# Fitting a minibinder to a Crp/Fnr family regulator

How can a small protein cover a surface where oily and charged side chains lie close together? Burying nonpolar groups is favourable, but only if their shapes fit and nearby charges keep water or a partner. That is the problem posed by this largely helical site on a Crp/Fnr family transcriptional regulator from Pseudomonadota. All structures and outcomes here are computed, and none is measured in an assay.

Target sequence: MNPNPISADERRLLKRLRALGPAERETLLAFADFLAARAEPSSRPPAVAREPRPVPRPEQESVVGAIKRLSQSYDMLERDVLLHETSALMSAHVLQGRSAHAVIDELEALFARHYHDYRARIAAQD

Starting binder, with 64 residues and three helices: RSAEEMIEAMERLFEQHIDESDGDDARLVRRLMDTHLDELRDGSDEEAFRSAAKALAIFILNLR

The predicted pose of the binder on its target:
């Protein structure tokens, strides 16, 4: 079924989809399926803040490994609020030559900051 | 840093941290990322690299 009316984002997506060749269209649709399968359903916000899950830290850790670990540990945080800063830190590691250790420290601070904001939002619901 | 060095670093990070259980999803993200990295090879455009980094970040943040 072709939706009508549709949002500006939906129109942009349909335009892009129609301009793609068959292989790229399949890739776009598969990536949409990947994201949808991992999205949490819309549900009521929890009444109680969830706590970070313990995830073992490896003895040596890459920037990508740290993002994976922190995402698993802070699974209550919305991915879209993390995306910009996370990608910026990955880019800083590769483009500006920042050490993995320094970038991982910043990643930990980033996730902790967003967790603090999450807890504040839950507390303010009262 | 040359474009090739940045591309190799990104590919190494992707390969080292996407395990076998992510099979089809990992191939999907690889294809999306490769499109952006090909643009980097063609023009050394920092924006193309940032786009590839965003694709990888989306994948990693949505693993679980």
């Amino acid at each position: 079924m072709n939706p009508n009316p549709i949002s500006a984002d939906e129109r942009r997506l349909l335009k892009r989809l129609r301009a793609l060749g068959p292989a790229e269209r399949e890739t776009l649709l598969a990536f949409a399926d990947f994201l949808a399968a991992r999205a949490e359903p819309s549900s009521r916000p929890p009444a109680v803040a969830r706590e970070p899950r313990p995830v073992p830290r490896p003895e040596q850790e890459s920037v990508v490994g740290a993002i994976k670990r922190l995402s698993q540990s802070y699974d209550m945080l919305e991915r879209d609020v993390l995306l910009h800063e996370t990608s910026a830190l990955m880019s800083a590691h590769v483009l500006q030559g920042r050490s993995a250790h320094a970038v991982i420290d910043e990643l930990e601070a980033l996730f902790a900051r967003h967790y603090h904001d999450y807890r504040a939002r839950i507390a303010a619901q009262d | 840093r040359s474009a090739e060095e940045m591309i190799e670093a990104m590919e190494r990070l992707f390969e080292q941290h996407i395990d076998e259980s992510d099979g089809d999803d990992a191939r999907l993200v690889r294809r999306l990322m490769d499109t952006h990295l090909d643009e980097l090879r063609d023009g050394s455009d920092e924006e193309a690299f940032r786009s590839a980094a965003k694709a990888l970040a989306i994948f990693i943040l949505n693993l679980r």

Each round edits the binder and compares the result with the parent, the best design so far.

## Round 1

Problem: Is there any predicted binding benefit from D19P in helix 1 and F49L in helix 3?

Solution: None. The pair is a predicted liability, and the parent stays. Binder F49 lies against target S91, V94 and L95, while D19 has no steady contact. The variant cannot be placed reliably. Leucine may cover less of that patch, and proline may disrupt the helix, but the effects cannot be separated.

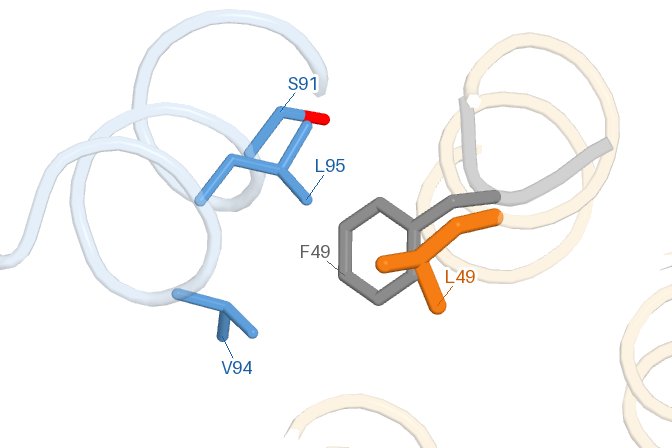
F49L near target S91, V94 and L95, with the variant laid onto the parent's pose; close-ups show old side chains gray, new ones orange and target residues blue. The close-ups each come from a single predicted structure, whose polar contacts are dashed; the text follows the consensus of the predictions, so the two can differ.

## Round 2

Problem: How does L63S, at the end of helix 3, affect the computed favourability of binding?

Solution: It goes up, and this design becomes the parent. Binder L63 rests against target K68, whereas serine makes no steady contact. Binder I60 gains target M90, although R31 loses its hydrogen bond to target T27 and R64 its salt bridge to target E40. A small polar residue may suit this charged edge better, but the contacts alone do not explain the gain.

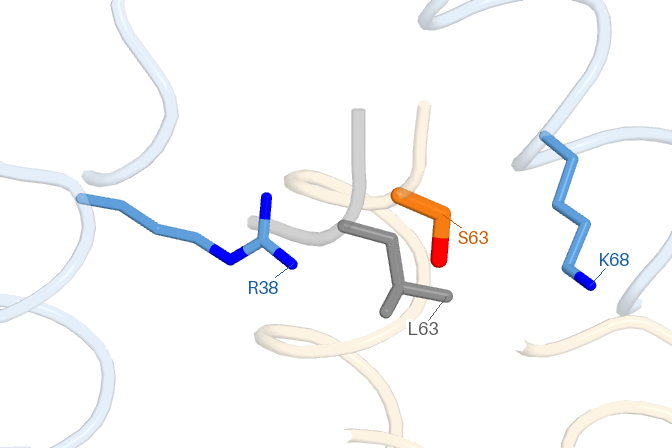
L63S beside target R38 and K68.

## Round 3

Problem: Are R1M, at the N-terminus, and M10H, in helix 1, likely to harm binding?

Solution: Yes, severely, by prediction. The parent stays. Binder R1 only grazes target L95, M10 has no steady contact, and the variant has no dependable pose. So little contact cannot explain the loss; histidine might disturb the binder's own packing.

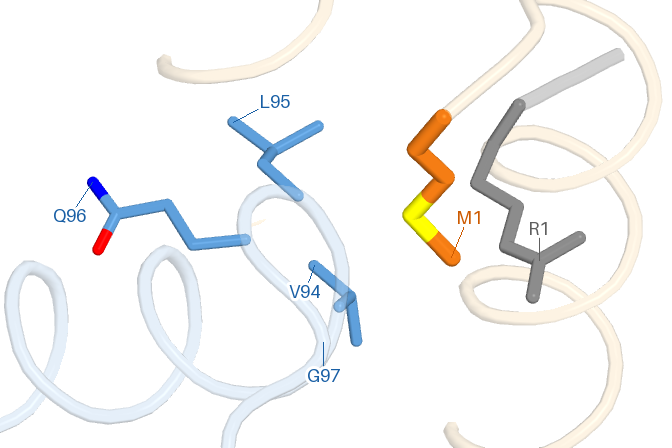
R1M near target V94, L95, Q96 and G97.

## Round 4

Problem: Do T35I in helix 2 and L56W in helix 3 offer any predicted binding benefit?

Solution: No, they are a predicted liability and are dropped. Binder I35 reaches target L20, where threonine had no steady partner, and W56 meets target M90 as leucine did. Binder L28 and R31 gain target T27, but L13 loses target V94 and D25 loses its salt bridge to target R38. The added bulk seems to trade away useful contacts.

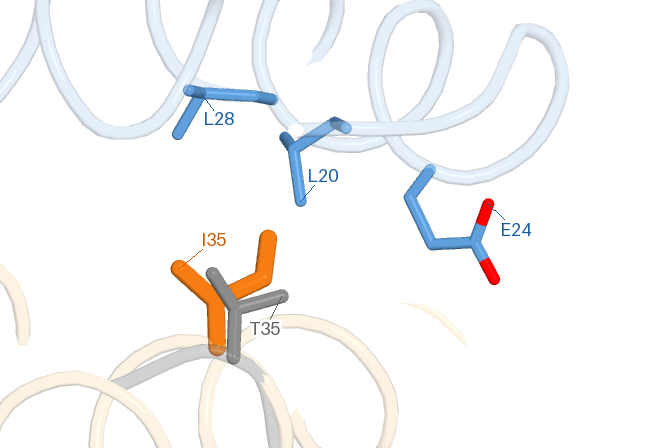
T35I near target L20, E24 and L28, with the old binder laid onto the new pose.

## Round 5

Problem: What does A53F, in helix 3, do to the modelled favourability of binding?

Solution: It goes down, so the parent stays. Binder A53 just brushes target S87, M90 and S91, while phenylalanine lies against target M90, S91, V94 and L95. Binder N62 gains side-chain contact with target R38, but F49 loses target V94. The new ring may compete for surface its neighbour already covers.

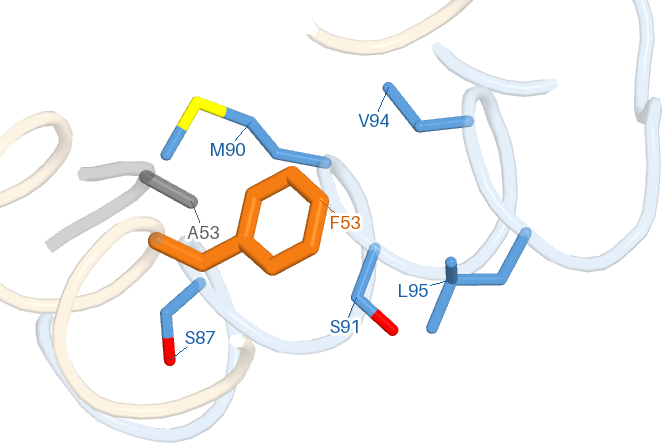
A53F among target S87, M90, S91, V94 and L95.

## Round 6

Problem: Are L13F in helix 1 and L61Y in helix 3 expected to be harmful to binding?

Solution: Yes, likely harmful, and neither is kept. Binder L13 touches target V64 and V94. Binder L61 nestles among target I67, R79, L82, L83 and T86, with a backbone hydrogen bond to R79. The variant's placement is uncertain. Either rigid ring could overfill a space that suits leucine.

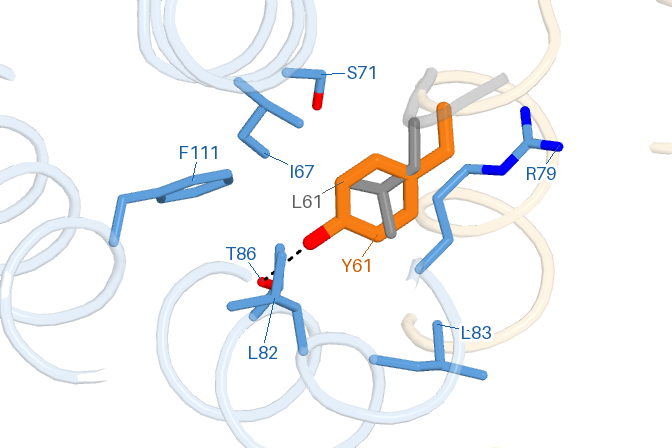
L61Y with target I67, S71, R79, L82, L83, T86 and F111.

## Round 7

Problem: Is any binding benefit predicted from H36Q in helix 2 and K54I in helix 3?

Solution: None. They are a predicted liability, and the parent stands. Binder H36 has no steady partner, and K54 lightly touches target L83 and S87. No reliable complex emerges. Isoleucine removes a charge and branches close to the backbone, but these sparse contacts leave the cause open.

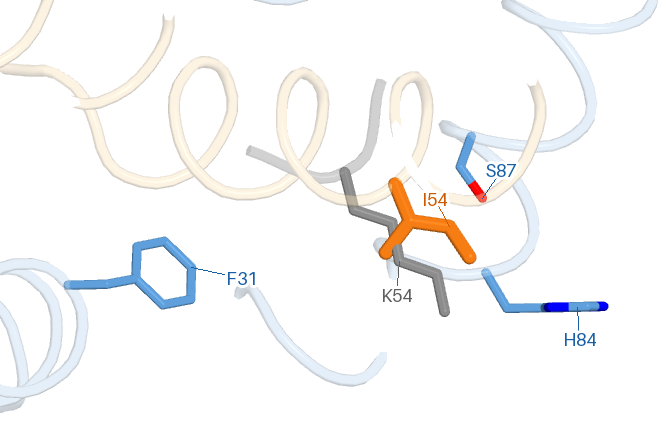
K54I near target F31, H84 and S87.

## Round 8

Problem: How is the computed favourability of binding affected by D45Y, in the loop before helix 3, and I58L, within that helix?

Solution: It falls sharply, so both are discarded. Binder I58 sits against target F31 and L83, while D45 has no steady contact. The variant finds no convincing pose. Leucine matches isoleucine in size but branches differently, which could spoil a close fit. Losing the loop's aspartate could equally matter.

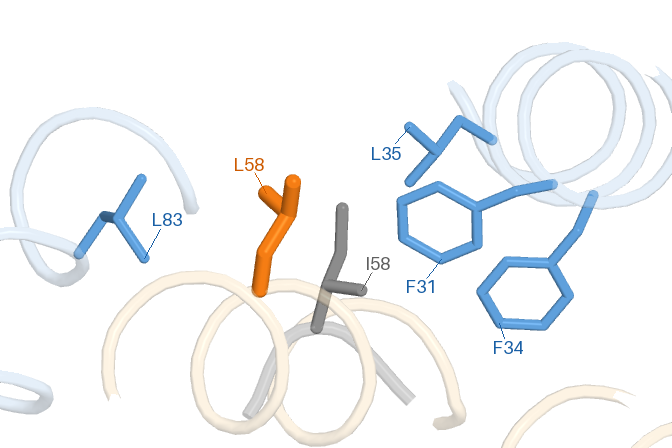
I58L beside target F31, F34, L35 and L83.

## Round 9

Problem: Are A9F in helix 1 and the loop edit D45R likely to hurt binding?

Solution: Yes, the predicted harm is large, and the parent stays. Binder A9 touches target V94, D45 has no steady partner, and the variant cannot be positioned with confidence. A ring may not fit where a methyl group does. However, this round and the previous one both remove D45, so a structural role for it is also possible.

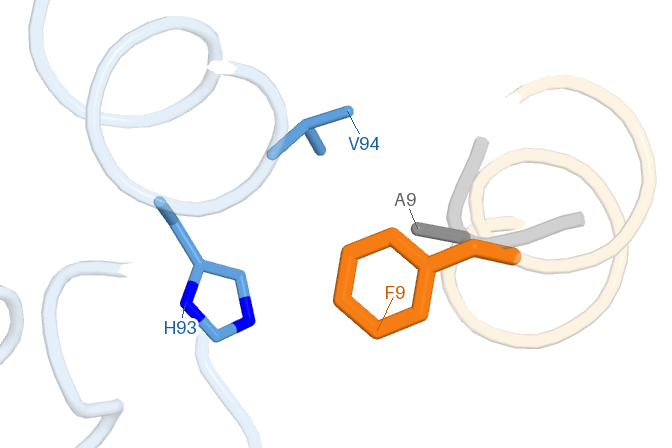
A9F near target H93 and V94, with the variant laid onto the parent's pose.

## Round 10

Problem: Is there any predicted binding benefit from M6L, R31I and A57V, one in each helix?

Solution: Yes, a large predicted benefit, and all three enter the new parent. Binder L6 keeps methionine's contact with target L95 and adds V94. Binder I31 meets target T27, where arginine had no steady contact. Binder A57 touches target S87, whereas valine reaches target L83, T86 and M90.

Nearby, binder L13 exchanges target V94 for M90 and H93, and binder R50 gains target L95. Binder F49 loses target V94, and L56 loses target M90. Compact branched side chains plausibly fill gaps without crowding, though no single edit can take the credit.

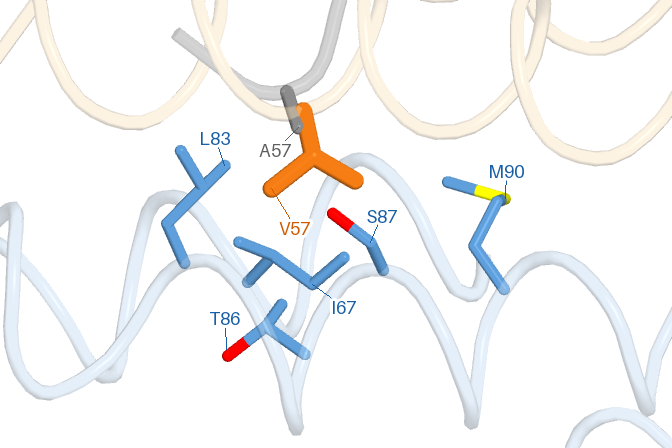
A57V among target I67, L83, T86, S87 and M90.

## Round 11

Problem: How does the modelled favourability of binding respond to K54P, L56T and F59H, all in helix 3?

Solution: It drops steeply, and the parent is retained. Binder K54 rests on target L83 and S87, L56 skims target V64 and M90, and F59 meets target F31 and F34. The variant has no trustworthy pose. Proline may break the main contact helix, while threonine and histidine bring polar groups to oily surfaces.

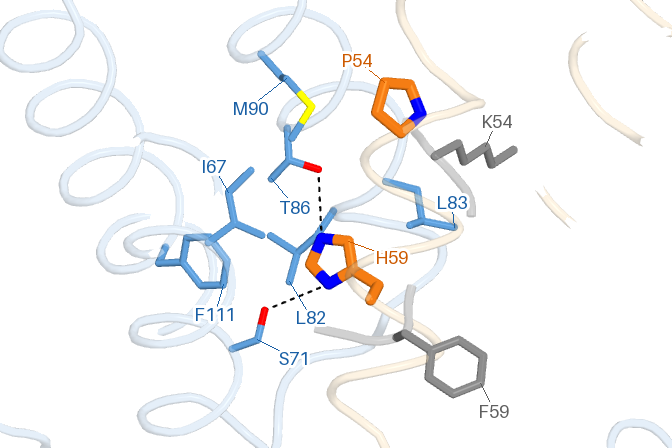
F59H and K54P, with target I67, S71, L82, L83, T86, M90 and F111.

## Round 12

Problem: Are K54R and F59M, both in helix 3, expected to harm binding?

Solution: No, they are likely beneficial, and both carry forward. Binder R54 keeps lysine's contacts with target L83 and S87, and M59 keeps phenylalanine's with target F31 and F34. Binder I31 gains target F31. Flexible methionine may let neighbouring side chains settle around the target's rings, but arginine's share is unknown.

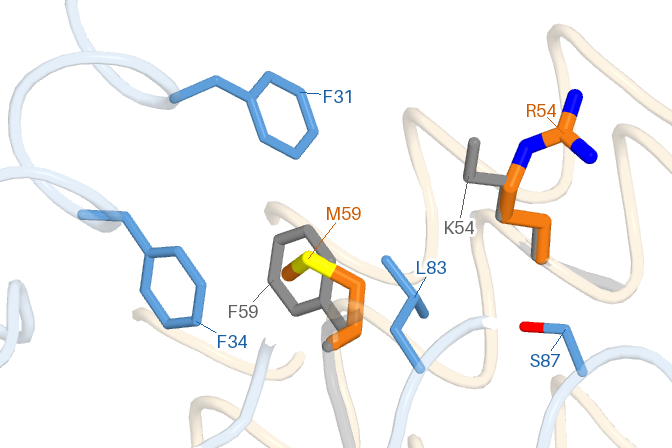
K54R and F59M beside target F31, F34, L83 and S87.

## Round 13

Problem: Do L28A in helix 2 and N62H in helix 3 bring any predicted binding benefit?

Solution: None. They are a major predicted liability and are dropped. Binder L28 covers target A30, F31 and F34, which alanine cannot hold. Binder N62 touches target F34, L35 and R79 and makes a backbone hydrogen bond to R38; histidine only grazes R79.

The pose shifts. Binder L61 gains target I67, but L13, Q16 and D25 lose target V64, S62 and F34, respectively. Weaker coverage of the aromatic patch may be responsible.

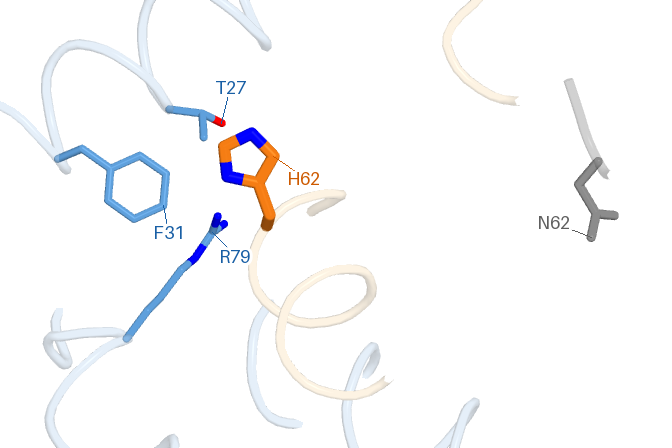
N62H near target T27, F31 and R79, with the old binder laid onto the new pose.

## Round 14

Problem: How do N62D and S63D, at the end of helix 3, affect the computed favourability of binding?

Solution: It declines, so the parent stays. Binder D62 forms a salt bridge with target R79, and D63 forms one with target K68, which serine only brushed. Yet position 62 loses target F34, L35 and the backbone bond to R38. Binder H17, L28 and I31 also lose target V64, A30 and F31, respectively. Charge pairs, which compete with water, apparently do not repay the lost packing.

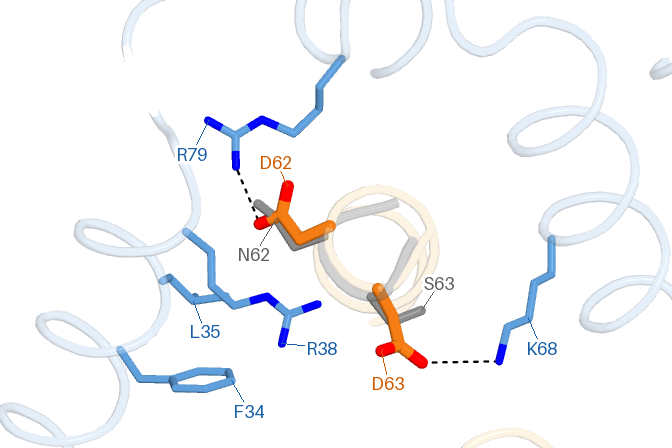
N62D and S63D with target F34, L35, R38, K68 and R79.

## Round 15

Problem: Is L28A alone, in helix 2, likely to be harmful to binding?

Solution: Yes, very harmful by prediction, and the parent stays. Without binder L28 against target A30, F31 and F34, no credible pose is found. Alanine is probably too short to cover this patch. This edit could account for the loss in round 13, leaving the effect of N62H unresolved.

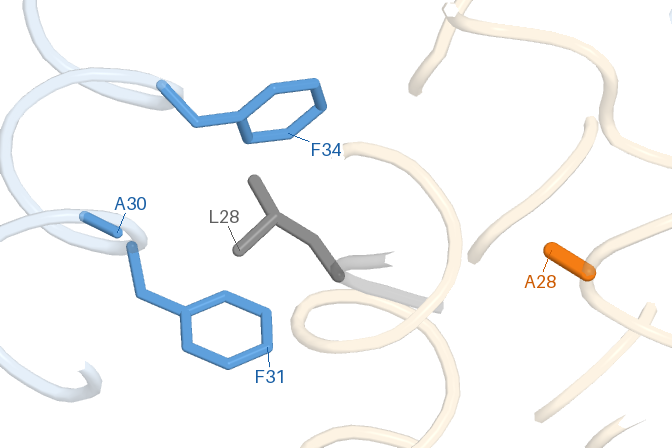
L28A near target A30, F31 and F34, with the variant laid onto the parent's pose.

## Round 16

Problem: Is any binding benefit predicted from R54N and N62W in helix 3, with R64S at the C-terminus?

Solution: No benefit and no harm are predicted, so the parent remains. Binder N54 gives up target L83 but hydrogen-bonds to S87. Binder W62 retains asparagine's contacts and also leans on target R38.

Binder R64 has a salt bridge to target E40 and hydrogen bonds to S71 and L77. Serine loses these but removes a positive charge near target R79. Binder H17 and I31 lose target V64 and F31, respectively. Gains and losses may cancel.

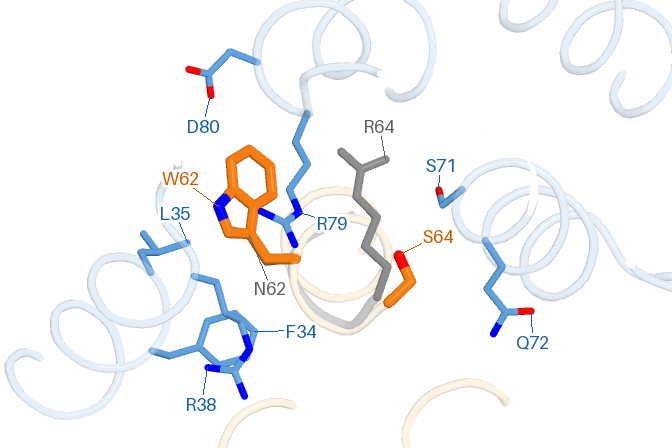
N62W and R64S with target F34, L35, R38, S71, Q72, R79 and D80.

## Round 17

Problem: What happens to the modelled favourability of binding with N62Y, in helix 3?

Solution: It is essentially unaffected, and the parent stays. Like asparagine, binder Y62 meets target F34, L35 and R79 and keeps the backbone bond to R38. It adds side-chain contact with R38, while binder R54 loses target S87. This position appears to have room for a ring without needing one.

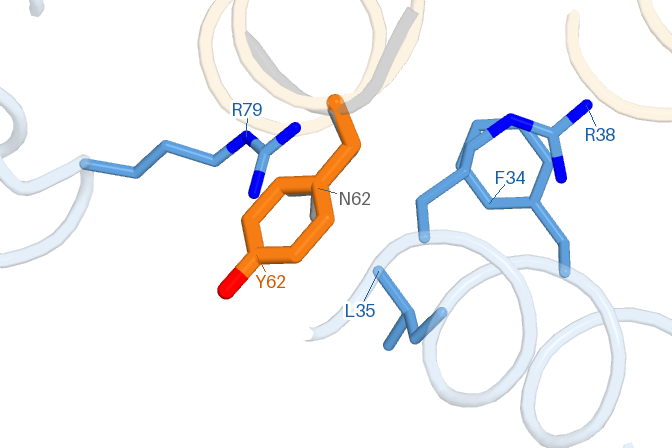
N62Y among target F34, L35, R38 and R79.

## Round 18

Problem: Are H17A in helix 1, L28A in helix 2 and the terminal edit R64Q expected to harm binding?

Solution: Yes, the predicted harm is severe, and none is kept. In the parent, binder H17 touches target V64, L28 covers target A30, F31 and F34, and R64 pairs with target E40. The variant's position is unresolved. L28A is sufficient for a large loss, so little can be inferred about the other edits.

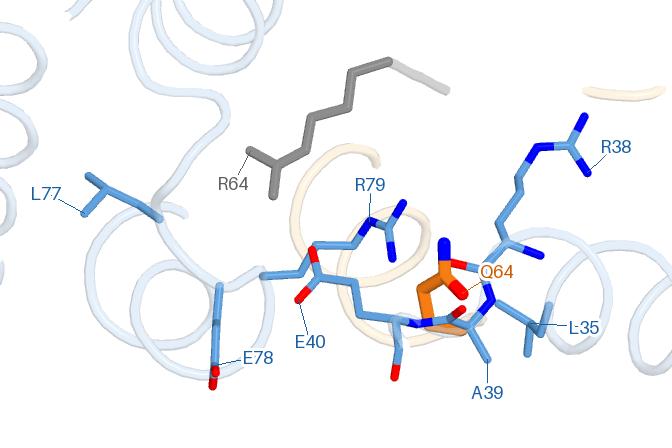
R64Q near target L35, R38, A39, E40, L77, E78 and R79, with the variant laid onto the parent's pose.

## What this target wants

The best design comes from round 12 and carries M6L, R31I, K54R, A57V, F59M and L63S. Its modelled interface is confident, and its predicted binding is far better than that of the starting binder.

Final sequence: RSAEELIEAMERLFEQHIDESDGDDARLVRILMDTHLDELRDGSDEEAFRSAARALVIMILNSR

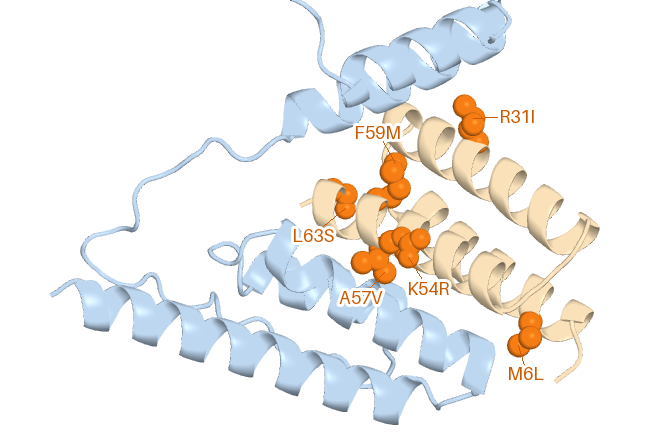
The final complex, with the target pale blue, the binder pale orange and side chains that differ from the start as orange spheres.

The predictions favour well-fitted nonpolar coverage. Binder L28 has the clearest individual support, covering target F31 and F34 alongside M59, with I31 next to F31. Binder V57, I58 and L61 supply branched aliphatic side chains around target L83. Binder L13 and I60 cover target V64, while L6 and F49 cover target L95. Most of these choices are supported only by contacts or combined edits.

At the edges, the predictions favour a small polar residue such as serine at binder position 63 and accept asparagine or tyrosine at 62. The best design also pairs binder D25 with target R38 and binder R64 with target E40, though R64 appears replaceable alongside other edits.

The predictions argue against alanine at binder position 28 and phenylalanine at 53. Less directly, they caution against helical prolines, larger rings in occupied spaces, and salt bridges gained at the cost of nonpolar packing.